# Mutations in a minibinder against a Paenibacillus FeS cluster biogenesis domain-containing protein

Target sequence: MNVHFTEEAAEFVRSRFFADSSAGALKLAYDTDGCGCAVNGVAALWVVDSPEEDDRLARSNVFTVFFDPRQELFFEDRLTVDRKPGQQTLVLKSSQQTYNPAMKTTDLRSKAGV

Starting binder: NALTEAEMLRLMRMEERLMRKIRRFLRRQAGEEVEEEEEGEAVYSAAELIRIYEYYLMMMRMMYEAAARRAAQQ

A model of the two together, with the target as the first chain:
Amino acid sequence: MNVHFTEEAAEFVRSRFFADSSAGALKLAYDTDGCGCAVNGVAALWVVDSPEEDDRLARSNVFTVFFDPRQELFFEDRLTVDRKPGQQTLVLKSSQQTYNPAMKTTDLRSKAGV
Amino acid sequence: NALTEAEMLRLMRMEERLMRKIRRFLRRQAGEEVEEEEEGEAVYSAAELIRIYEYYLMMMRMMYEAAARRAAQQ
């Protein structure tokens, strides 16, 4: 899996989640919790402390990005994360399709868990 | 029992991707050099493939259960 961040997407993620050089990584996930049905899961980008045991490392131009091998079935091999001007969300797409035009980012790191 | 066309296509694409991972594993088991520099497409172990297959079956079951709930609410 290859996850490329455009310059604008990289600046958005860095400024929001890594501005003070805080530790962590990203995880590309297929989130089914919000809709209550597996058929309408959505791509999401999570900020995490570390990979889970079975997570694999994707290739990326800017960030450390993990993914669950089971969820790889939802994605093509080459993905782009972009940011549309004026939006507070990201776009996940490939050369063939848009996976999520308004992809949410969620910080799940435990050091913010007070 | 009726999945929508979109649901059926999603399952078919997931199955195709799963079959591609299985074929890559079998080629390596047969002694072929499977290039990992398609870079971001790993060759998974048998144990990993079983977990991926179990996840696919779970997703399929959930989709059929959702379809049954839709039919009951009509």

All structures and binding outcomes described here were predicted by computation, not measured.

## The binder's loop and first helix

The first mutant was R10H+V43A+Y44W. Binder R10 had hydrogen-bonded to target Y30 and the V39 backbone, binder V43 had grazed target R56, and binder Y44 had rested on target R56 and P69 while hydrogen-bonding to E72. The combination was predicted to impair binding severely. No reliable complex emerged, so the cause was unclear, although tryptophan lacks tyrosine's hydrogen-bonding hydroxyl.

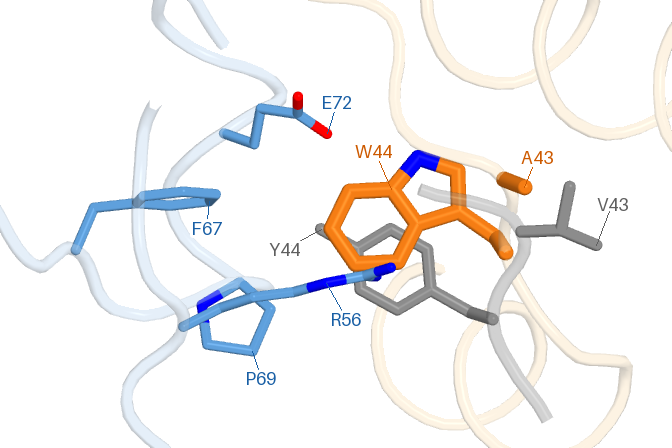
Y44W and V43A near target R56, F67, P69 and E72, with old side chains gray, new ones orange and target residues blue. These views use one predicted model apiece and draw its polar contacts as dashes; the text counts only contacts that most of the models share.

E7R reversed the charge of a first-helix residue that only brushed target V39. Introduced into the binder, it compromised predicted affinity. The mutant could not be placed with confidence, which so marginal a contact did not explain.

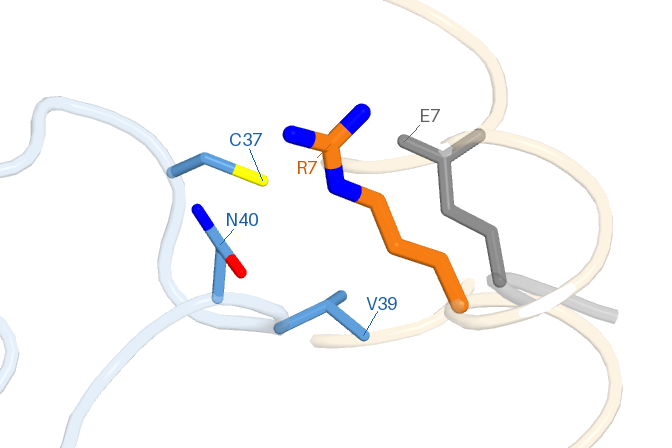
E7R near target C37, V39 and N40.

E39D shortened a loop side chain that lay against target R59 and formed a salt bridge with it. The computed binding call was essentially no change, and the starting design was retained. Binder D39 lost the bridge and merely skimmed target D77, while binder E37 gained a backbone hydrogen bond with target R59, which may have compensated.

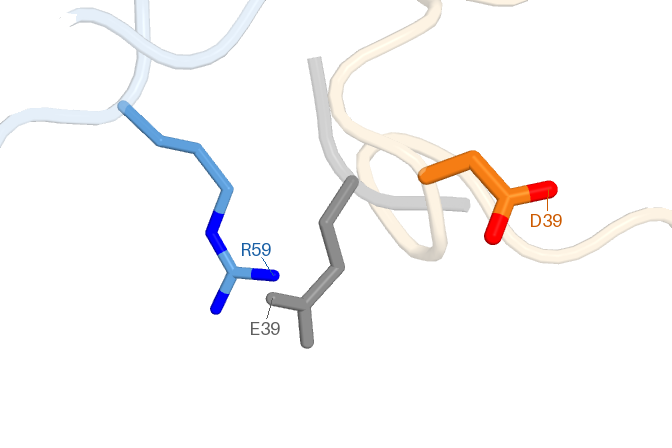
E39D beside target R59.

K21N+E39Y+R51Q removed three charges. Binder K21 had contacted target L73 and paired with E72, binder E39 had paired with target R59, and binder R51 had lightly touched target D54 and R70. As a variant of the running best, this was a weaker predicted binder. Its placement was uncertain; removing two salt bridges together was a plausible cause.

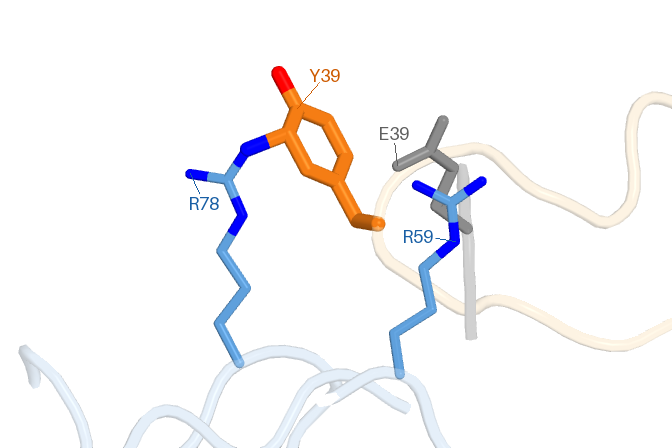
E39Y near target R59 and R78.

A42Q lengthened a loop residue that scarcely reached target R56. It probably improved binding, according to the prediction, and became the running best. Binder Q42 hydrogen-bonded to target R56 and the L57 backbone and lay against F67. Binder V43 also gained a backbone hydrogen bond with target R56, and binder L18 met target L73. Glutamine apparently supplied both the reach and the polar groups to fasten the loop to this surface.

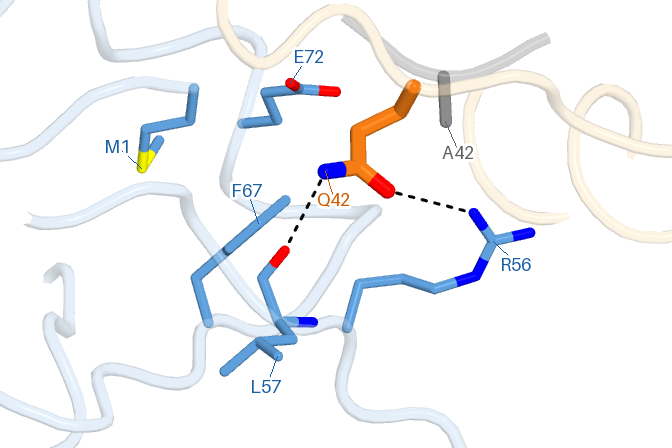
A42Q among target M1, R56, L57, F67 and E72.

## The surface around target R56 and E72

In R13L+R20M+Y44A, the two binder arginines had only grazed target Q97 and D77, respectively, whereas the tyrosine had lain against target R56, P69 and E72 and hydrogen-bonded to E72. Together the mutations gave a badly compromised predicted affinity. No dependable complex was obtained. Loss of the ring was the likeliest cause, though this mutant did not isolate it.

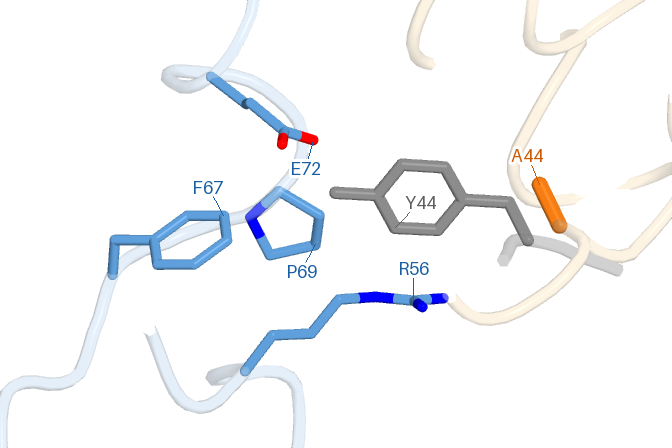
Y44A near target R56, F67, P69 and E72.

Y44L changed only that tyrosine, offering an aliphatic side chain to target R56, P69 and E72. The computed binding call was a large loss, again without a well-defined binding mode. Hydrophobicity alone therefore seemed insufficient here: the site probably favored the flat ring, the hydroxyl directed at target E72, or both.

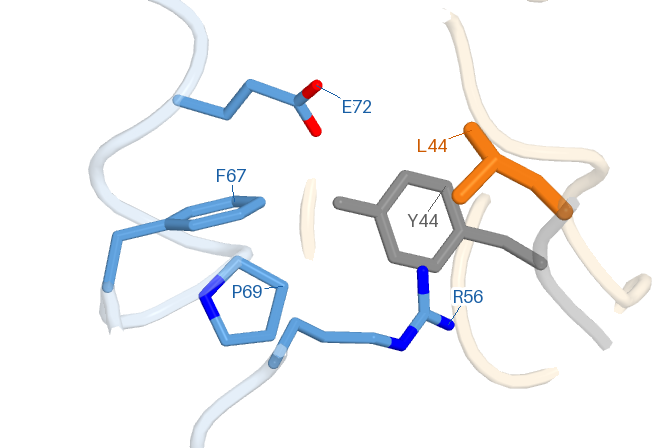
Y44L near target R56, F67, P69 and E72.

L18F+E48R enlarged a binder leucine that touched target L73 and reversed the charge of a second-helix glutamate paired with target R56. This variant was predicted to be a much weaker binder than the running best. It could not be positioned reliably. An arginine facing target R56 would be expected to repel it, although crowding by the phenylalanine could also have contributed.

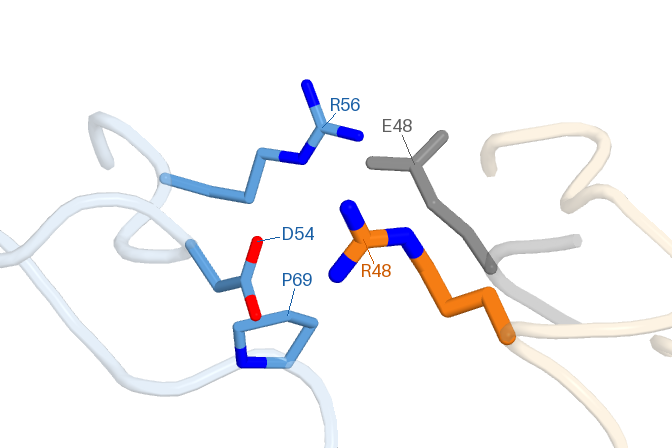
E48R near target D54, R56 and P69.

V34P+Q42S+Y55F altered the loop and second helix. Binder V34 had no lasting target contact, binder Q42 engaged target R56, L57 and F67, and binder Y55 rested on target R70, Q71 and F74. The set was predicted to impair binding. Binder S42 exchanged the glutamine's contacts for a hydrogen bond to target E72, binder F55 kept target R70 and F74 but not Q71, and the proline stayed off the interface. Serine may have been too short, but the three effects were not separable.

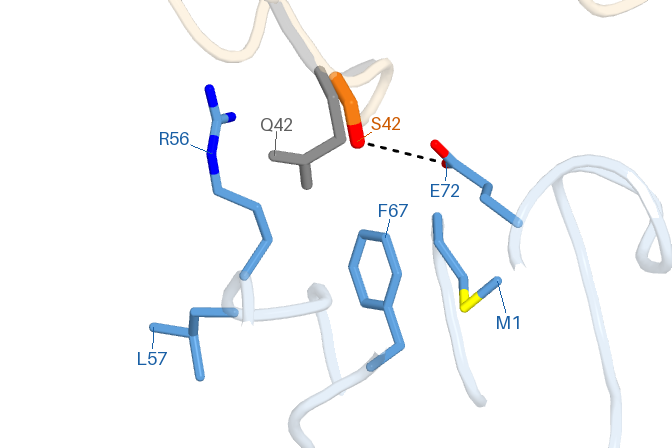
Q42S among target M1, R56, L57, F67 and E72.

Q42T replaced only the glutamine that engaged target R56, L57 and F67. On its own, it lowered the modelled affinity. Threonine made neither hydrogen bond and only brushed target R56 and F67. Like alanine and serine, it appeared too short to span this site.

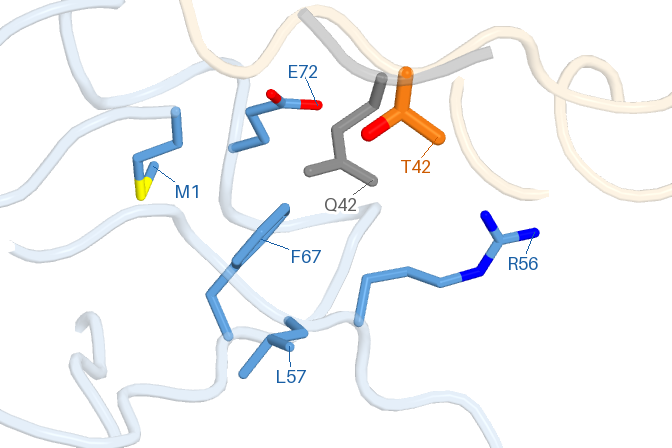
Q42T among target M1, R56, L57, F67 and E72.

## The hydrophobic patch at target L73 and F74 and its polar border

R10L+M62K changed one residue in each helix. In the running best, binder R10 made only glancing contact with target Y30, V39 and N40, as did binder M62 with target V39. The computed binding call was a large gain, and both mutations were carried forward. Binder L10 settled against target F74, binder K62 had no persistent contact, and binder E38 replaced E39 in a salt bridge with target R78. Leucine plausibly suited this nonpolar patch better than a poorly paired arginine, although neither mutation was tested alone.

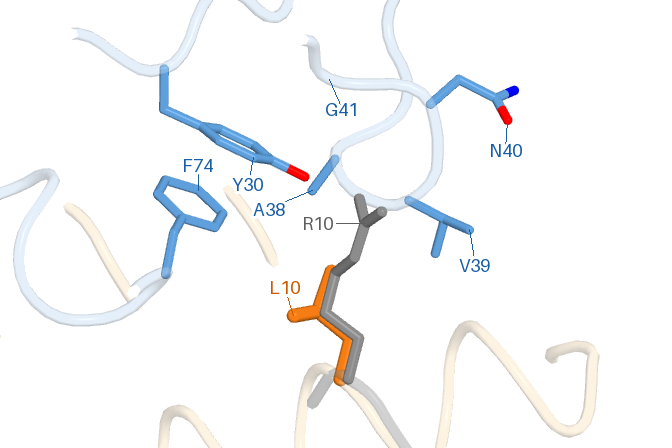
R10L near target Y30, A38, V39, N40 and F74.

L10I+Q42E altered the leucine on target F74 and the glutamine bonded to target R56 and L57. Relative to the running best, the mutant was a far weaker predicted binder. Binder I10 hardly reached target V39 and F74. Binder E42 formed a salt bridge with target R56 and bonded to the backbone of M1 instead of L57, but sat close to target E72. Repulsion between these carboxylates, looser packing by the β-branched isoleucine, or both may have outweighed the new bridge.

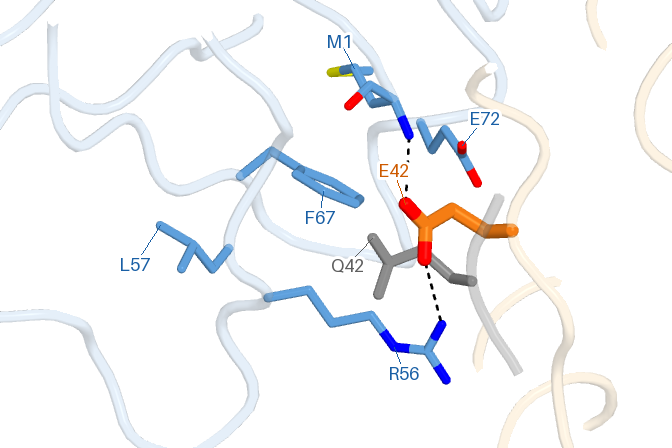
Q42E among target M1, R56, L57, F67 and E72.

R17K+E39L+Q42E combined the same glutamine replacement with two others. Binder R17 had lain along target L73 and F75 and hydrogen-bonded to the L73 backbone, and binder E39 had paired with target R59. The prediction was that binding probably suffered greatly. Binder K17 turned toward salt bridges with target E72 and D77, binder L39 lost target R59, and binder E42 again approached target E72. New salt bridges thus did not ensure a gain; the recurring like-charge contact was one possible reason.

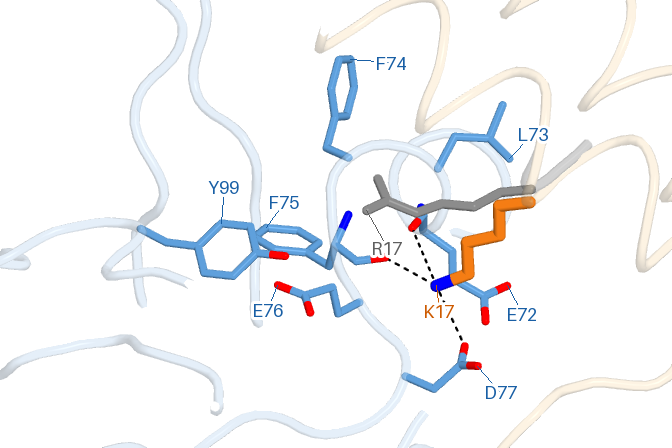
R17K beside target E72, L73, F75 and D77.

I52E placed a charge at a second-helix position nestled against target P69, R70 and L73. Introduced into the binder, it severely compromised predicted affinity, leaving no trustworthy complex. Burying a carboxylate against proline and leuc­ine would probably cost both hydration and hydrophobic packing, even with target R70 nearby.

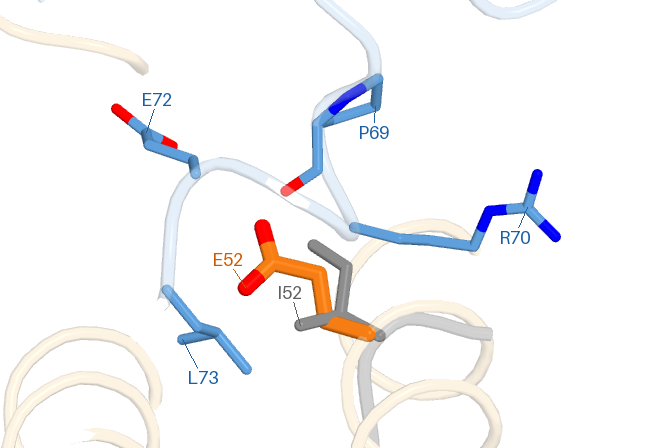
I52E near target P69, R70, E72 and L73.

R17I removed the arginine that spanned target L73 and F75 and bonded to the L73 backbone. The binding call was a large predicted loss. Isoleucine retained only the packing against target L73. The position therefore seemed to need a long side chain able to donate hydrogen bonds to the target backbone, despite its hydrophobic neighbors.

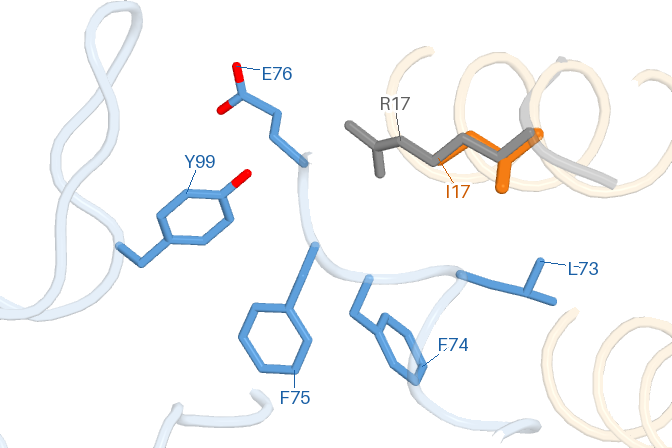
R17I beside target L73, F74, F75, E76 and Y99.

## The charged rim at target R56, R70, E72 and D77

Q42H+E48D+R51Q changed two binder partners of target R56, the hydrogen-bonding glutamine and the salt-bridging glutamate, along with an arginine that skimmed target D54 and R70. This variant was modelled as a much weaker binder than the running best. Binder H42 kept target L57 and F67 but no longer hydrogen-bonded to R56, binder D48 kept its bridge, and binder Q51 grazed target R70. Binder V43 and Y44 also lost contacts with target R56, suggesting that the network around it depended on exact side-chain length and shape.

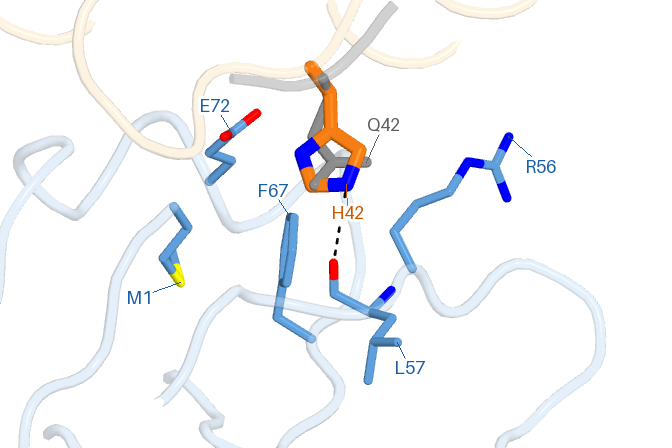
Q42H among target M1, R56, L57, F67 and E72.

In E38N+Y53A+Y55F, binder E38 had paired with target R78 while pressing against the like-charged D77, binder Y53 had no stable target contact, and binder Y55 had touched target R70, Q71 and F74. The combination was predicted to improve binding and became the running best. Binder N38 hydrogen-bonded to target D77, binder F55 retained target R70 and F74, and the alanine remained off the interface. Exchanging repulsion for a hydrogen bond was a plausible explanation, but no mutation was isolated, and Y55F had also appeared in a losing mutant.

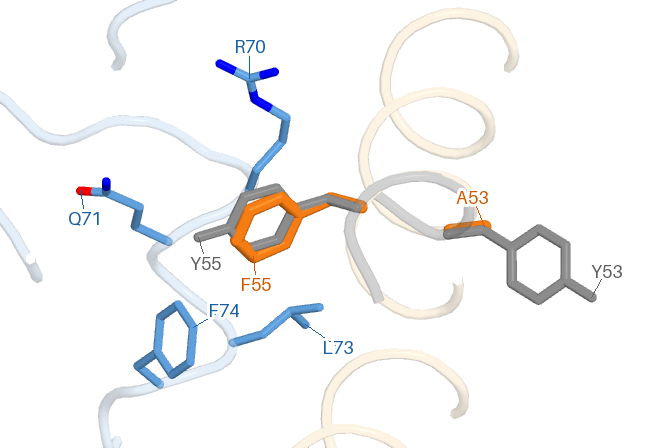
Y55F and Y53A, shown with target R70, Q71, L73 and F74.

K21A truncated the first-helix lysine that formed a salt bridge with target E72. It gave a reduced predicted affinity. The binder shifted, bringing its A21, L18 and Y44 against target L73, while binder M14 lost that residue and binder R17 lost a hydrogen bond to the target F74 backbone. The bridge may have helped hold the helix in register.

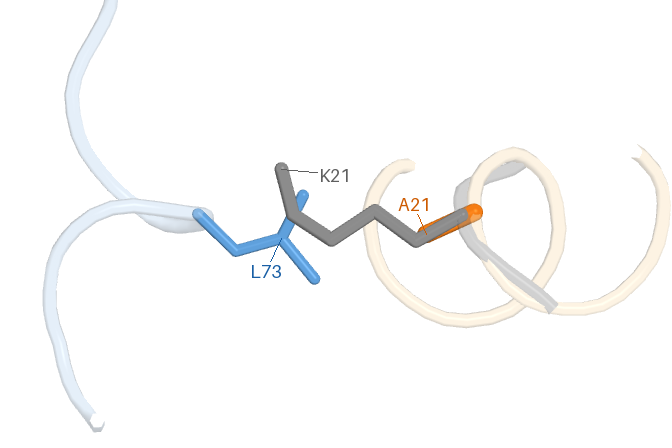
K21A near target L73, with the previous binder superimposed on the new pose.

## The whole interface

The best design carried R10L+E38N+A42Q+Y53A+Y55F+M62K and was predicted to bind far better than the starting binder.

Final sequence: NALTEAEMLLLMRMEERLMRKIRRFLRRQAGEEVEEENEGEQVYSAAELIRIAEFYLMMMRKMYEAAARRAAQQ

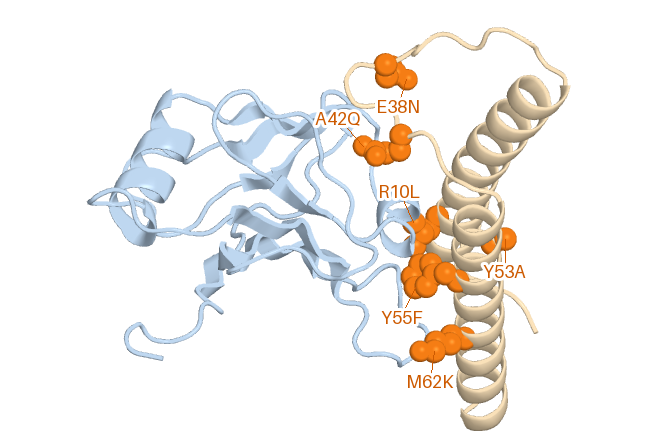
The final complex, with the target pale blue, the binder pale orange and side chains that differ from the start as orange spheres.

The predictions favored nonpolar cover for target A38, V39, P69, L73 and F74, supplied by binder L10, M14, I52, F55, M59 and M63, although those methionines were never varied. Alongside this patch, they favored binder R17 for hydrogen bonds to the target backbone from L73 to F75, and binder K21 for a salt bridge with target E72.

Around target R56, the preferred binder residues were a long, neutral amide at position 42, tyrosine at 44 and, on the evidence of combined mutants only, glutamate at 48. A neutral hydrogen-bonding residue at binder position 38 appeared to suit target D77, while position 39 tolerated either acidic side chain.

The predictions disfavored a carboxylate at binder position 52, short side chains at 42, replacement of Y44, R17 or K21 and, for unclear reasons, arginine at 7. Combined mutants further suggested avoiding like charges opposite target R56, E72 and D77, even where the same side chain could form a salt bridge with another neighbor.